User: The target is a SAF domain-containing protein: MLFTGLVTIGANARYRQASKTVNVVRAAQFITAGSEIKPEMVEKVPVPAQAASGMATAVEEVAGRVATVSMVKGQYVWKDAVREGKGLKEGYVVVYVPVDLSSSAAVLAGEVVDVYAIDKTAGGAPAAKLLAQGVRVLHSLGQDGVEIEPGKSGGISPVPASKSPVSVGLEVPKDVAAQLVQYASAKAVYLARSAVTGA

The starting design is an 84-residue minibinder: SSLPARILKKIKDLPKGKSNKEFRRAFVDLMREKLKKHKEELTIFHLYMFVSFFSMISHENYPDEFNGNDYVDVIDELIKIKNQ

Predicted complex (target, then binder):
């Protein structure tokens, strides 16, 4: 009787310490970067409070906002993985740039790139010109206009040729768009993953 | 094939004509038709994609007339049509 009571009290105390949980939000389905997060795309789950740092803790923190990175089913939603607004930033437009494996850097939606173009210089020698830095990729589209989803390739894994982007949607300031369209229409645009965080 | 892919093919097959202005008019007329028929299916991002493709064809066929500022003017026009 006494040993049973002590075990029950000890187990209850350990349970209460382990049950110091908070709700966090995780993806209930694949969420493409650049898309609006609808309430049915996410779910609340309890996690230990010490594991919740930096994660969204309420559906209202993410629903109606835009995903800045693609998220797989079961992935916890970081507060920095969503942004305010629906659609584009104020004063921004999207330019879809034709790319291939080498010029796309195999980027996926949600990644941040620096945008280069080949330009002729005085003397006729081609030179790379930096058009924009820290540009967010909103869409990475395959041959049929379908968003390329990260499958088993995660991280820096090679992207199969059938999943290579042929068109990349870039969120750029409206005053940059005309120049970007000029080079993109000439198929002279090259993307590089940005080394700079915080763009 | 998907609706965006079918529309991209129709854009590619548009009559080019003798001038970029004629090609642009044909493109906008096509987009007005598609937006009337598929208003709820076609998002603003589809419109950006279609205008980007139009710009590529316009540059290829009318390089001396091509102006990247046409992109902004055309997309603004299509957004107005979509919001009607």
């Amino acid at each position: 009787m006494l040993f049973t009571g002590l075990v029950t009290i000890g187990a209850n105390a350990r349970y209460r310490q382990a049950s110091k949980t908070v709700n966090v939000v995780r993806a209930a389905q694949f969420i493409t970067a650049g898309s609006e997060i609808k309430p049915e795309m996410v779910e609340k789950v309890p996690v230990p409070a010490q594991a919740a740092s930096g994660m969204a803790t309420a559906v209202e923190e993410v629903a109606g906002r835009v995903a800045t990175v693609s998220m797989v089913k079961g992935q916890y939603v970081w507060k920095d993985a969503v942004r305010e607004g629906k659609g584009l930033k104020e004063g921004y437009v999207v330019v879809y740039v034709p790319v291939d494996l080498s010029s796309s850097a195999a980027v996926l939606a949600g990644e941040v790139v620096d945008v280069y173009a080949i330009d002729k210089t005085a003397g006729g020698a081609p030179a790379a010109k930096l058009l924009a830095q820290g540009v967010r990729v909103l869409h990475s589209l395959g041959q049929d206009g379908v968003e390329i989803e990260p499958g088993k390739s995660g991280g820096i894994s090679p992207v199969p040729a059938s999943k290579s982007p042929v068109s990349v949607g870039l969120e750029v300031p409206k005053d940059v768009a005309a120049q970007l369209v000029q080079y993109a229409s000439a198929k002279a645009v090259y993307l590089a993953r940005s080394a700079v965080t915080g763009a | 094939s998907s609706l965006p892919a079918r529309i991209l093919k129709k854009i590619k097959d548009l009559p080019k004509g003798k001038s970029n202005k004629e090609f642009r008019r044909a493109f906008v007329d096509l987009m007005r038709e598609k937006l009337k028929k598929h208003k709820e299916e076609l998002t603003i991002f589809h419109l950006y994609m279609f205008v980007s493709f139009f710009s590529m064809i316009s540059h290829e066929n009318y390089p001396d007339e091509f102006n990247g500022n046409d992109y902004v003017d055309v997309i603004d026009e299509l957004i107005k049509i979509k919001n009607q």

Where do they meet?

Expert: Every structure and outcome here is computed, and none is measured in an assay. The binder's third and fourth helices cover a target strand, Val93 to Tyr96, and a target helix spanning Lys174 to Ala186. Each round modifies the template, meaning the best design so far.

User: What happens when binder Ser52 goes to Gly and Asp76 to Phe?

Expert: The predicted effect is strongly negative, with no reliable placement of the binder. Ser52, in the third helix, hydrogen-bonds to the target's Tyr96 backbone, and Asp76, in the fourth, forms a salt bridge with target Lys174. Neither new side chain can do the same, but their effects cannot be separated.

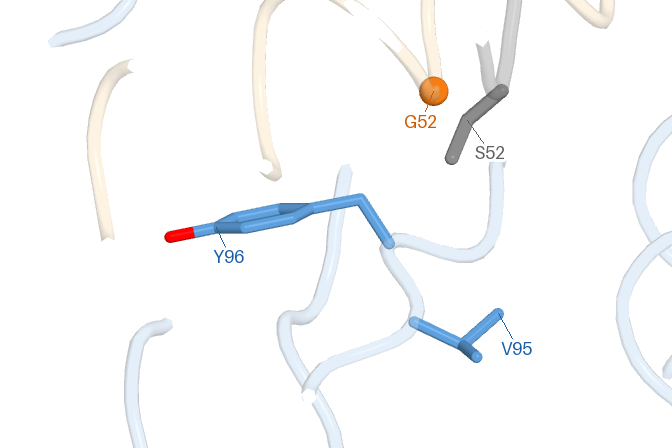
Ser52 to Gly near target Val95 and Tyr96, with the old side chain gray, the new orange and target residues blue. In every panel, a dashed line is a polar contact in that particular model; the text counts only contacts that most of the models share.

User: And Tyr48 to Leu with Asp76 to Pro?

Expert: These replacements are predicted to impair binding severely, leaving the complex uncertain. Tyr48, on the third helix, lies against target Leu88, Val93, Val94 and Tyr96. Leucine may cover that largely hydrophobic patch poorly, and proline may distort the fourth helix.

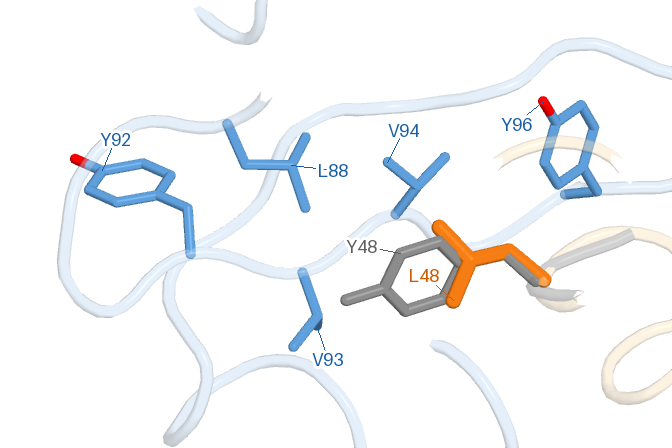
Tyr48 to Leu, overlaid on the template's pose, beside target Leu88, Val94 and Tyr96.

User: Tyr48 to Gly with His59 to Thr?

Expert: This design is less likely to bind, by the model. Gly48 only grazes target Val94 and Tyr96. Further along that helix, His59 rests on target Ser185 and Ala186, whereas Thr59 keeps only Ser185, adding a hydrogen bond. Losing the tyrosine ring plausibly outweighs that bond.

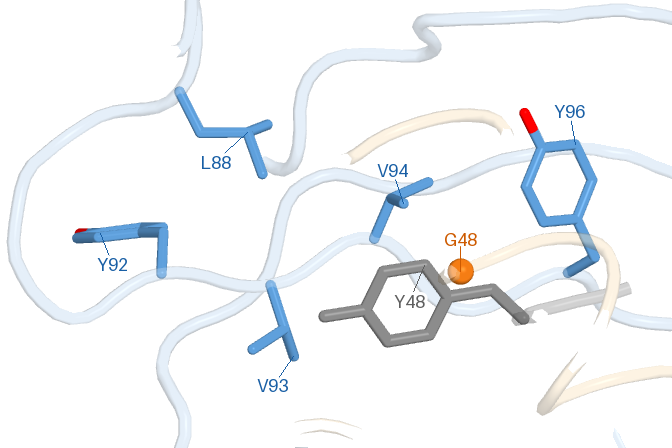
Tyr48 to Gly beside target Leu88, Val94 and Tyr96.

User: What about Tyr48 to Trp with Met56 to Phe?

Expert: The predicted effect is very negative, and no dependable arrangement emerges. The template's Met56, also in the third helix, touches target Pro98. Both replacements stay hydrophobic but add rigid bulk, so shape may matter too.

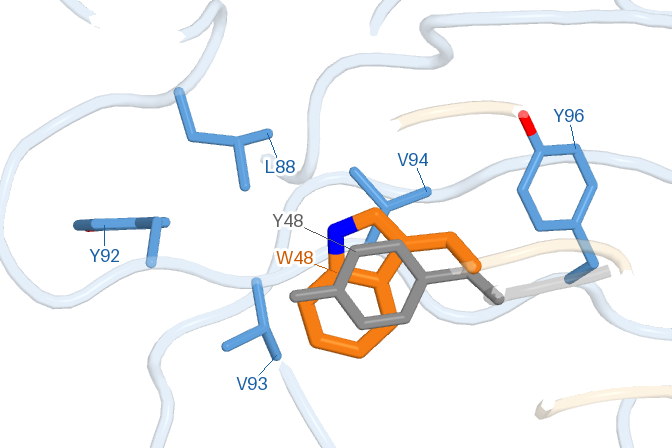
Tyr48 to Trp with target Val93, Val94 and Tyr96.

User: Phe45 to Met with Gly68 to Leu?

Expert: This pair is predicted to impair binding. On the third helix, Met45 retains the ring's target partners, Leu88, Val94 and His139, and adds Ala33, Gly34 and Leu138. On the fourth, Leu68 reaches target Ala178 but loses glycine's backbone hydrogen bond to Gln182. Touching more residues need not mean fitting better.

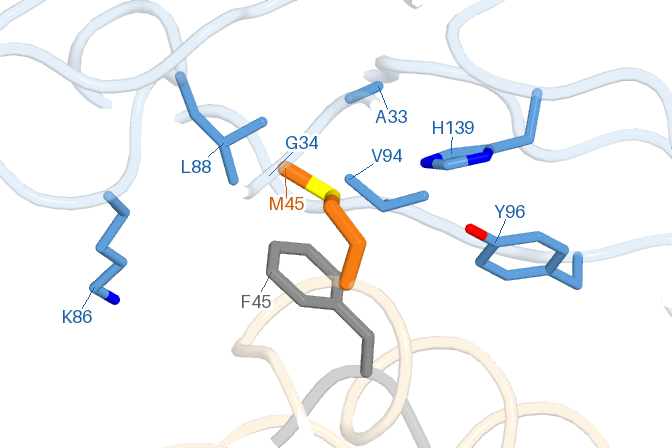
Phe45 to Met among target Gly34, Leu88, Val94 and His139.

User: Ser52 to Asn with Asp76 to Val?

Expert: Binding is far less likely, by the model, which cannot place the binder with confidence. Asparagine may suit the surface at target Tyr96 poorly, while valine removes the charge facing Lys174 and is a weak helix former.

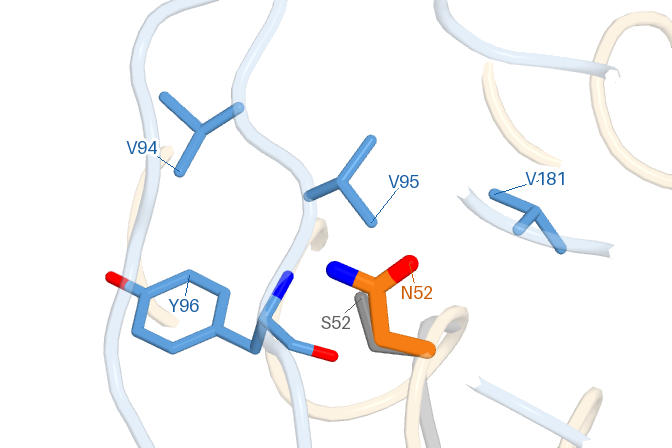
Ser52 to Asn, overlaid on the template's pose, near target Tyr96 and Val181.

User: Ser52 to Thr with Val72 to Leu?

Expert: The predicted effect is about neutral, so the template stays. Threonine's hydroxyl preserves the bond to the target's Tyr96 backbone. In the fourth helix, Val72 only brushes target Lys174, while the longer leucine reaches Val93. Binder Asp76 loses its salt bridge, suggesting that link is dispensable.

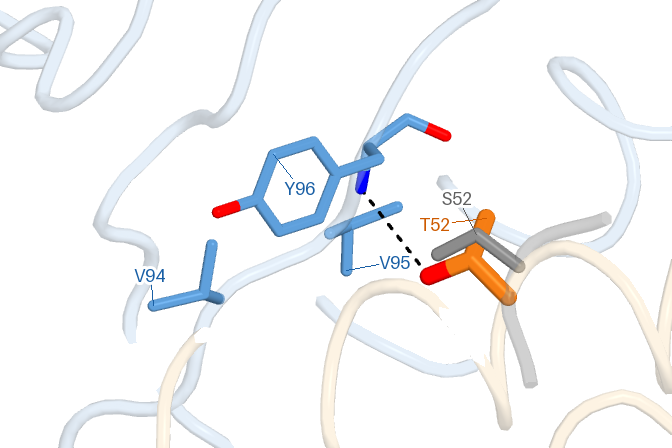
Ser52 to Thr alongside target Val94, Val95 and Tyr96.

User: How about Ala5 to Lys with Ser52 to Val?

Expert: They are predicted to impair binding greatly. Ala5, in the first helix, hardly meets target Asp144, and valine lacks serine's hydroxyl for bonding to Tyr96. Without a trustworthy structure, the cause stays open.

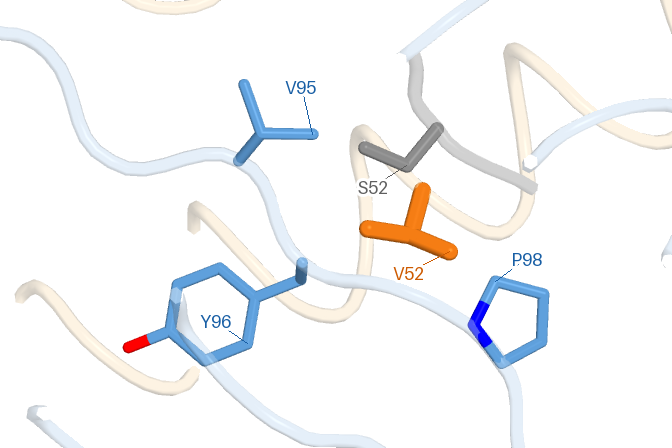
Ser52 to Val near target Val95, Tyr96 and Pro98.

User: Ser55 to Thr with Phe66 to His?

Expert: The predicted effect is sharply negative, with the binder's position unresolved. Ser55, in the third helix, has a backbone hydrogen bond with target Ser185, and the loop residue Phe66 leans on target Gln182 and Ser185. Branching at 55 or a smaller, more polar ring at 66 might unsettle this edge.

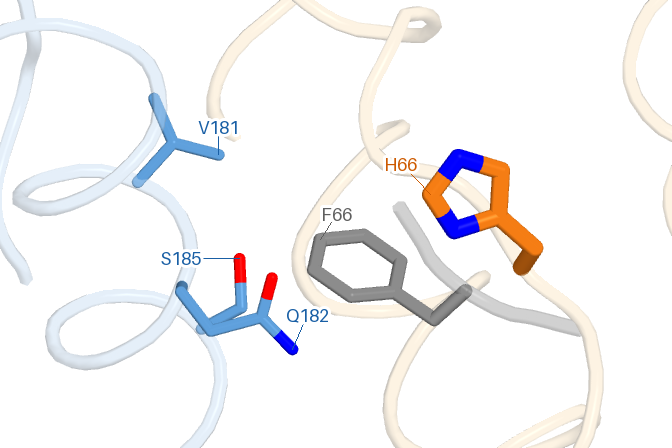
Phe66 to His, overlaid on the template's pose, by target Val181, Gln182 and Ser185.

User: Phe53 to Arg with Val72 to Leu?

Expert: The predicted effect is strongly positive, and this design becomes the template. Leu72 again reaches target Val93, a good hydrophobic match. Binder Asn69 gains contact with target Ala178, and Asp76 loses its salt bridge. Position 53, in the third helix, has no consistent target contact before or after, so the contacts do not readily explain why this round so outperforms the earlier one with Leu72.

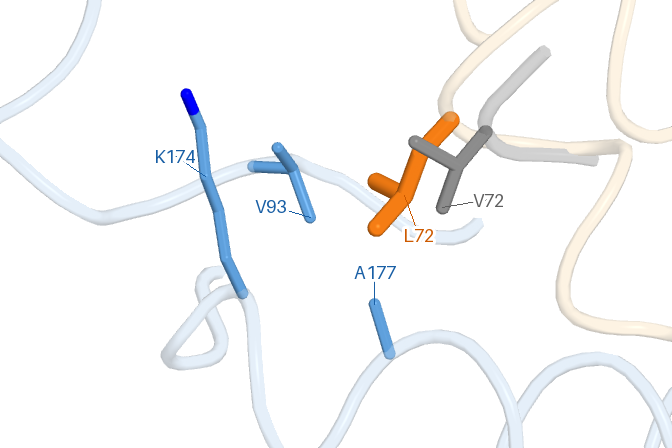
Val72 to Leu with target Val93, Lys174 and Ala177.

User: Phe45 to Asp with Tyr48 to Glu?

Expert: The variant is much less likely to bind than the new template, by the model. Asp45 trades packing against target Gly34, Leu88 and Val94 for a hydrogen bond to His139. Glu48 bonds to the target's Val94 backbone but loses Tyr96. Those bonds probably cannot repay the cost of putting charges on a hydrophobic patch.

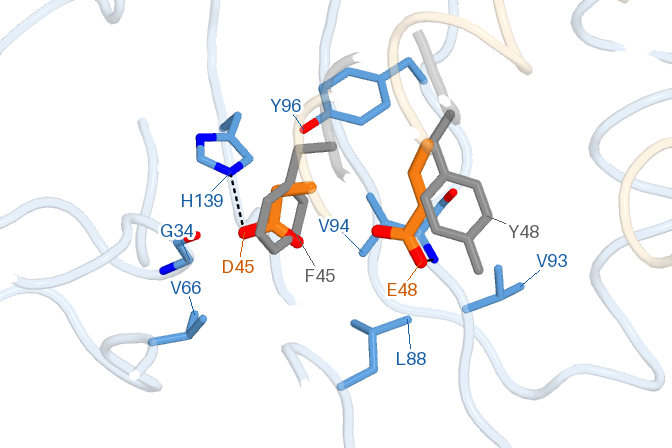
Phe45 to Asp and Tyr48 to Glu among target Leu88, Val94, Tyr96 and His139.

User: Phe66 to Ala with Leu72 to Phe?

Expert: Together they are predicted to impair binding heavily. Ala66 gives up target Gln182 and Ser185, while Phe72 extends beyond Val93 to Lys174 and Ala177. The binder shifts, and its Gly68 loses the bond to target Gln182. Lost loop support or added bulk could be responsible.

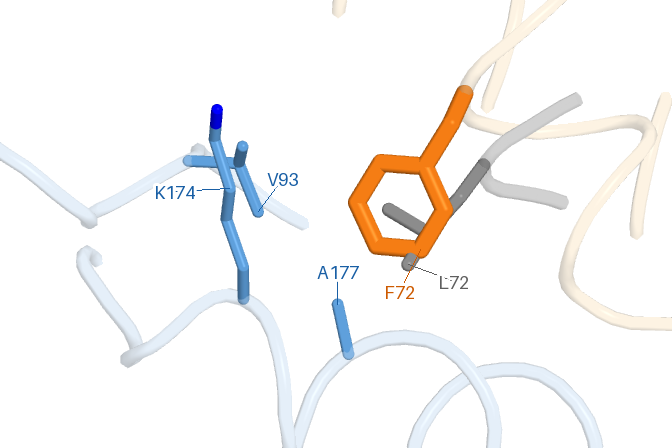
Leu72 to Phe beside target Val93, Lys174 and Ala177.

User: And Ser55 to Arg with Phe66 to Met?

Expert: A large negative effect is predicted. Arg55 rests on target Val181, which this template's serine only skims, but Met66 loses Ser185 and scarcely reaches Gln182. A flexible chain may be a poor substitute for the flat ring.

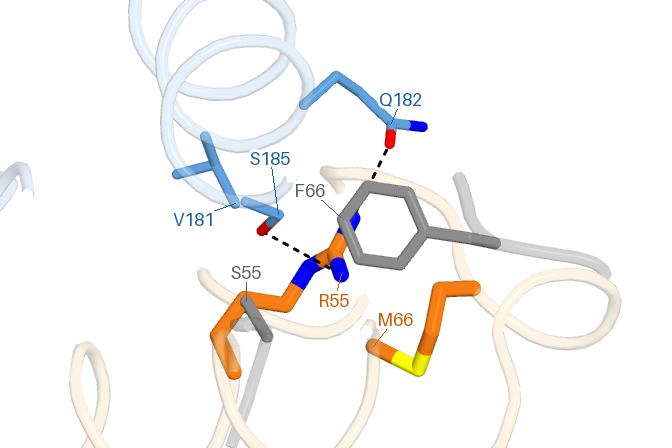
Ser55 to Arg and Phe66 to Met by target Val181, Gln182 and Ser185.

User: Ser52 to Val with Ser55 to Tyr?

Expert: Binding becomes less likely, by the model. Val52 still touches target Tyr96 but without the hydrogen bond, and Tyr55 settles against Val181. The added packing apparently does not compensate, though either replacement could be at fault.

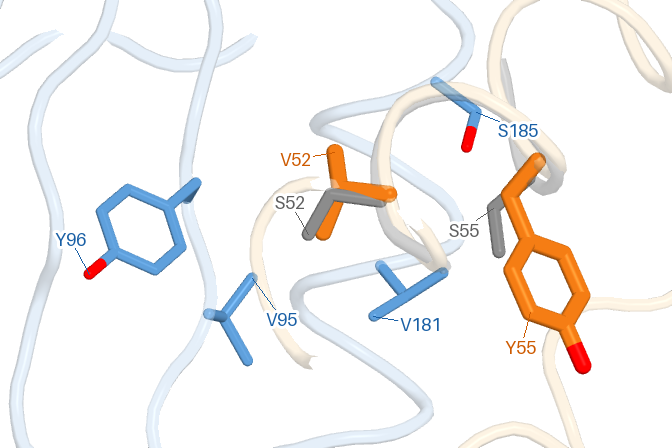
Ser52 to Val and Ser55 to Tyr near target Tyr96, Val181 and Ser185.

User: Ser2 to Gln with Leu72 to Asp?

Expert: This round is predicted to impair binding severely. Position 2, in a terminal loop, loses a faint contact with target Asp144. Asp72 leaves target Val93 for Lys174, and the binder moves, its His59 parting from target Ser185 and Ala186. A nearby opposite charge seems no substitute for hydrophobic packing.

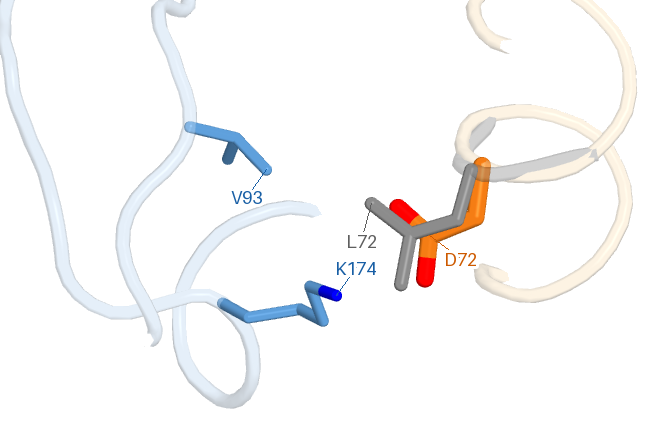
Leu72 to Asp, with the template overlaid on the new pose, near target Val93 and Lys174.

User: Lys12 to Glu with Ser52 to Met?

Expert: These are predicted to improve binding, and both enter the template. Met52 gives up the hydrogen bond but spans target Tyr96, Ala184 and Ser185, while binder Met56 gains target Ser185 and Lys187. Bridging strand and helix plausibly helps. Position 12, in the first helix, has no lasting target contact either way, but its contribution cannot be excluded.

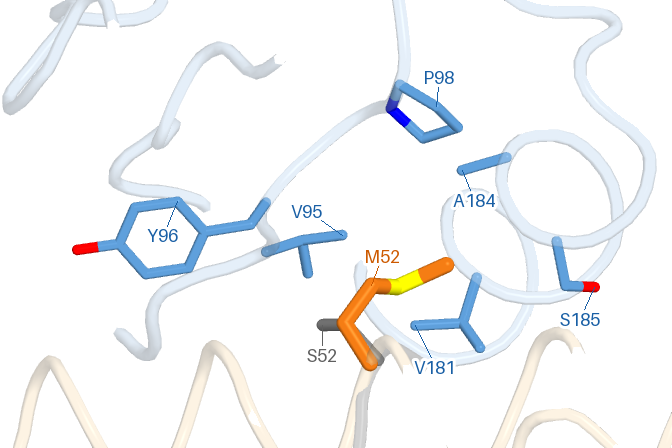
Ser52 to Met among target Tyr96, Ala184 and Ser185.

User: Which design is best overall?

Expert: The one carrying Glu12, Met52, Arg53 and Leu72, predicted to bind far better than the start: SSLPARILKKIEDLPKGKSNKEFRRAFVDLMREKLKKHKEELTIFHLYMFVMRFSMISHENYPDEFNGNDYLDVIDELIKIKNQ

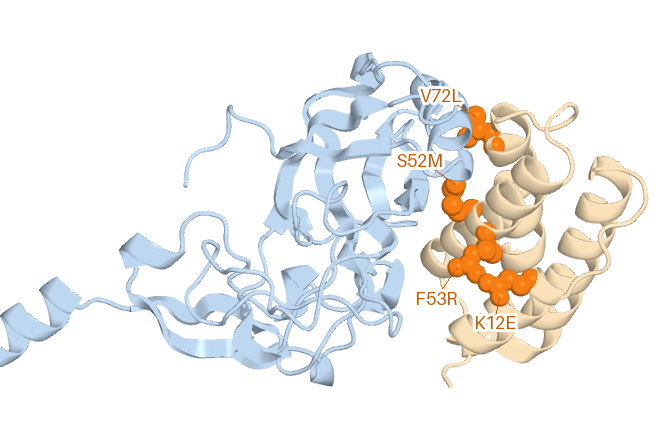
The final complex, with the target pale blue, the binder pale orange and changed side chains as orange spheres.

User: What does this target want from a binder?

Expert: The predictions favor hydrophobic coverage of the target's strand, with binder Phe45 and Tyr48 over Leu88 and Val94, and binder Leu72 against Val93. Binder Met49 and Tyr71, never varied, add packing on target Tyr96 and a hydrogen bond to the Val94 backbone, respectively. Toward the target's helix, they favor long, flexible methionines at binder positions 52 and 56, a phenyl ring at 66 and glycine at 68.

They disfavor acidic side chains at 45, 48 and 72, resizing the ring at 48, removing the one at 66, and extra bulk at 72. Because the replacements come in pairs, each single-position preference remains an inference.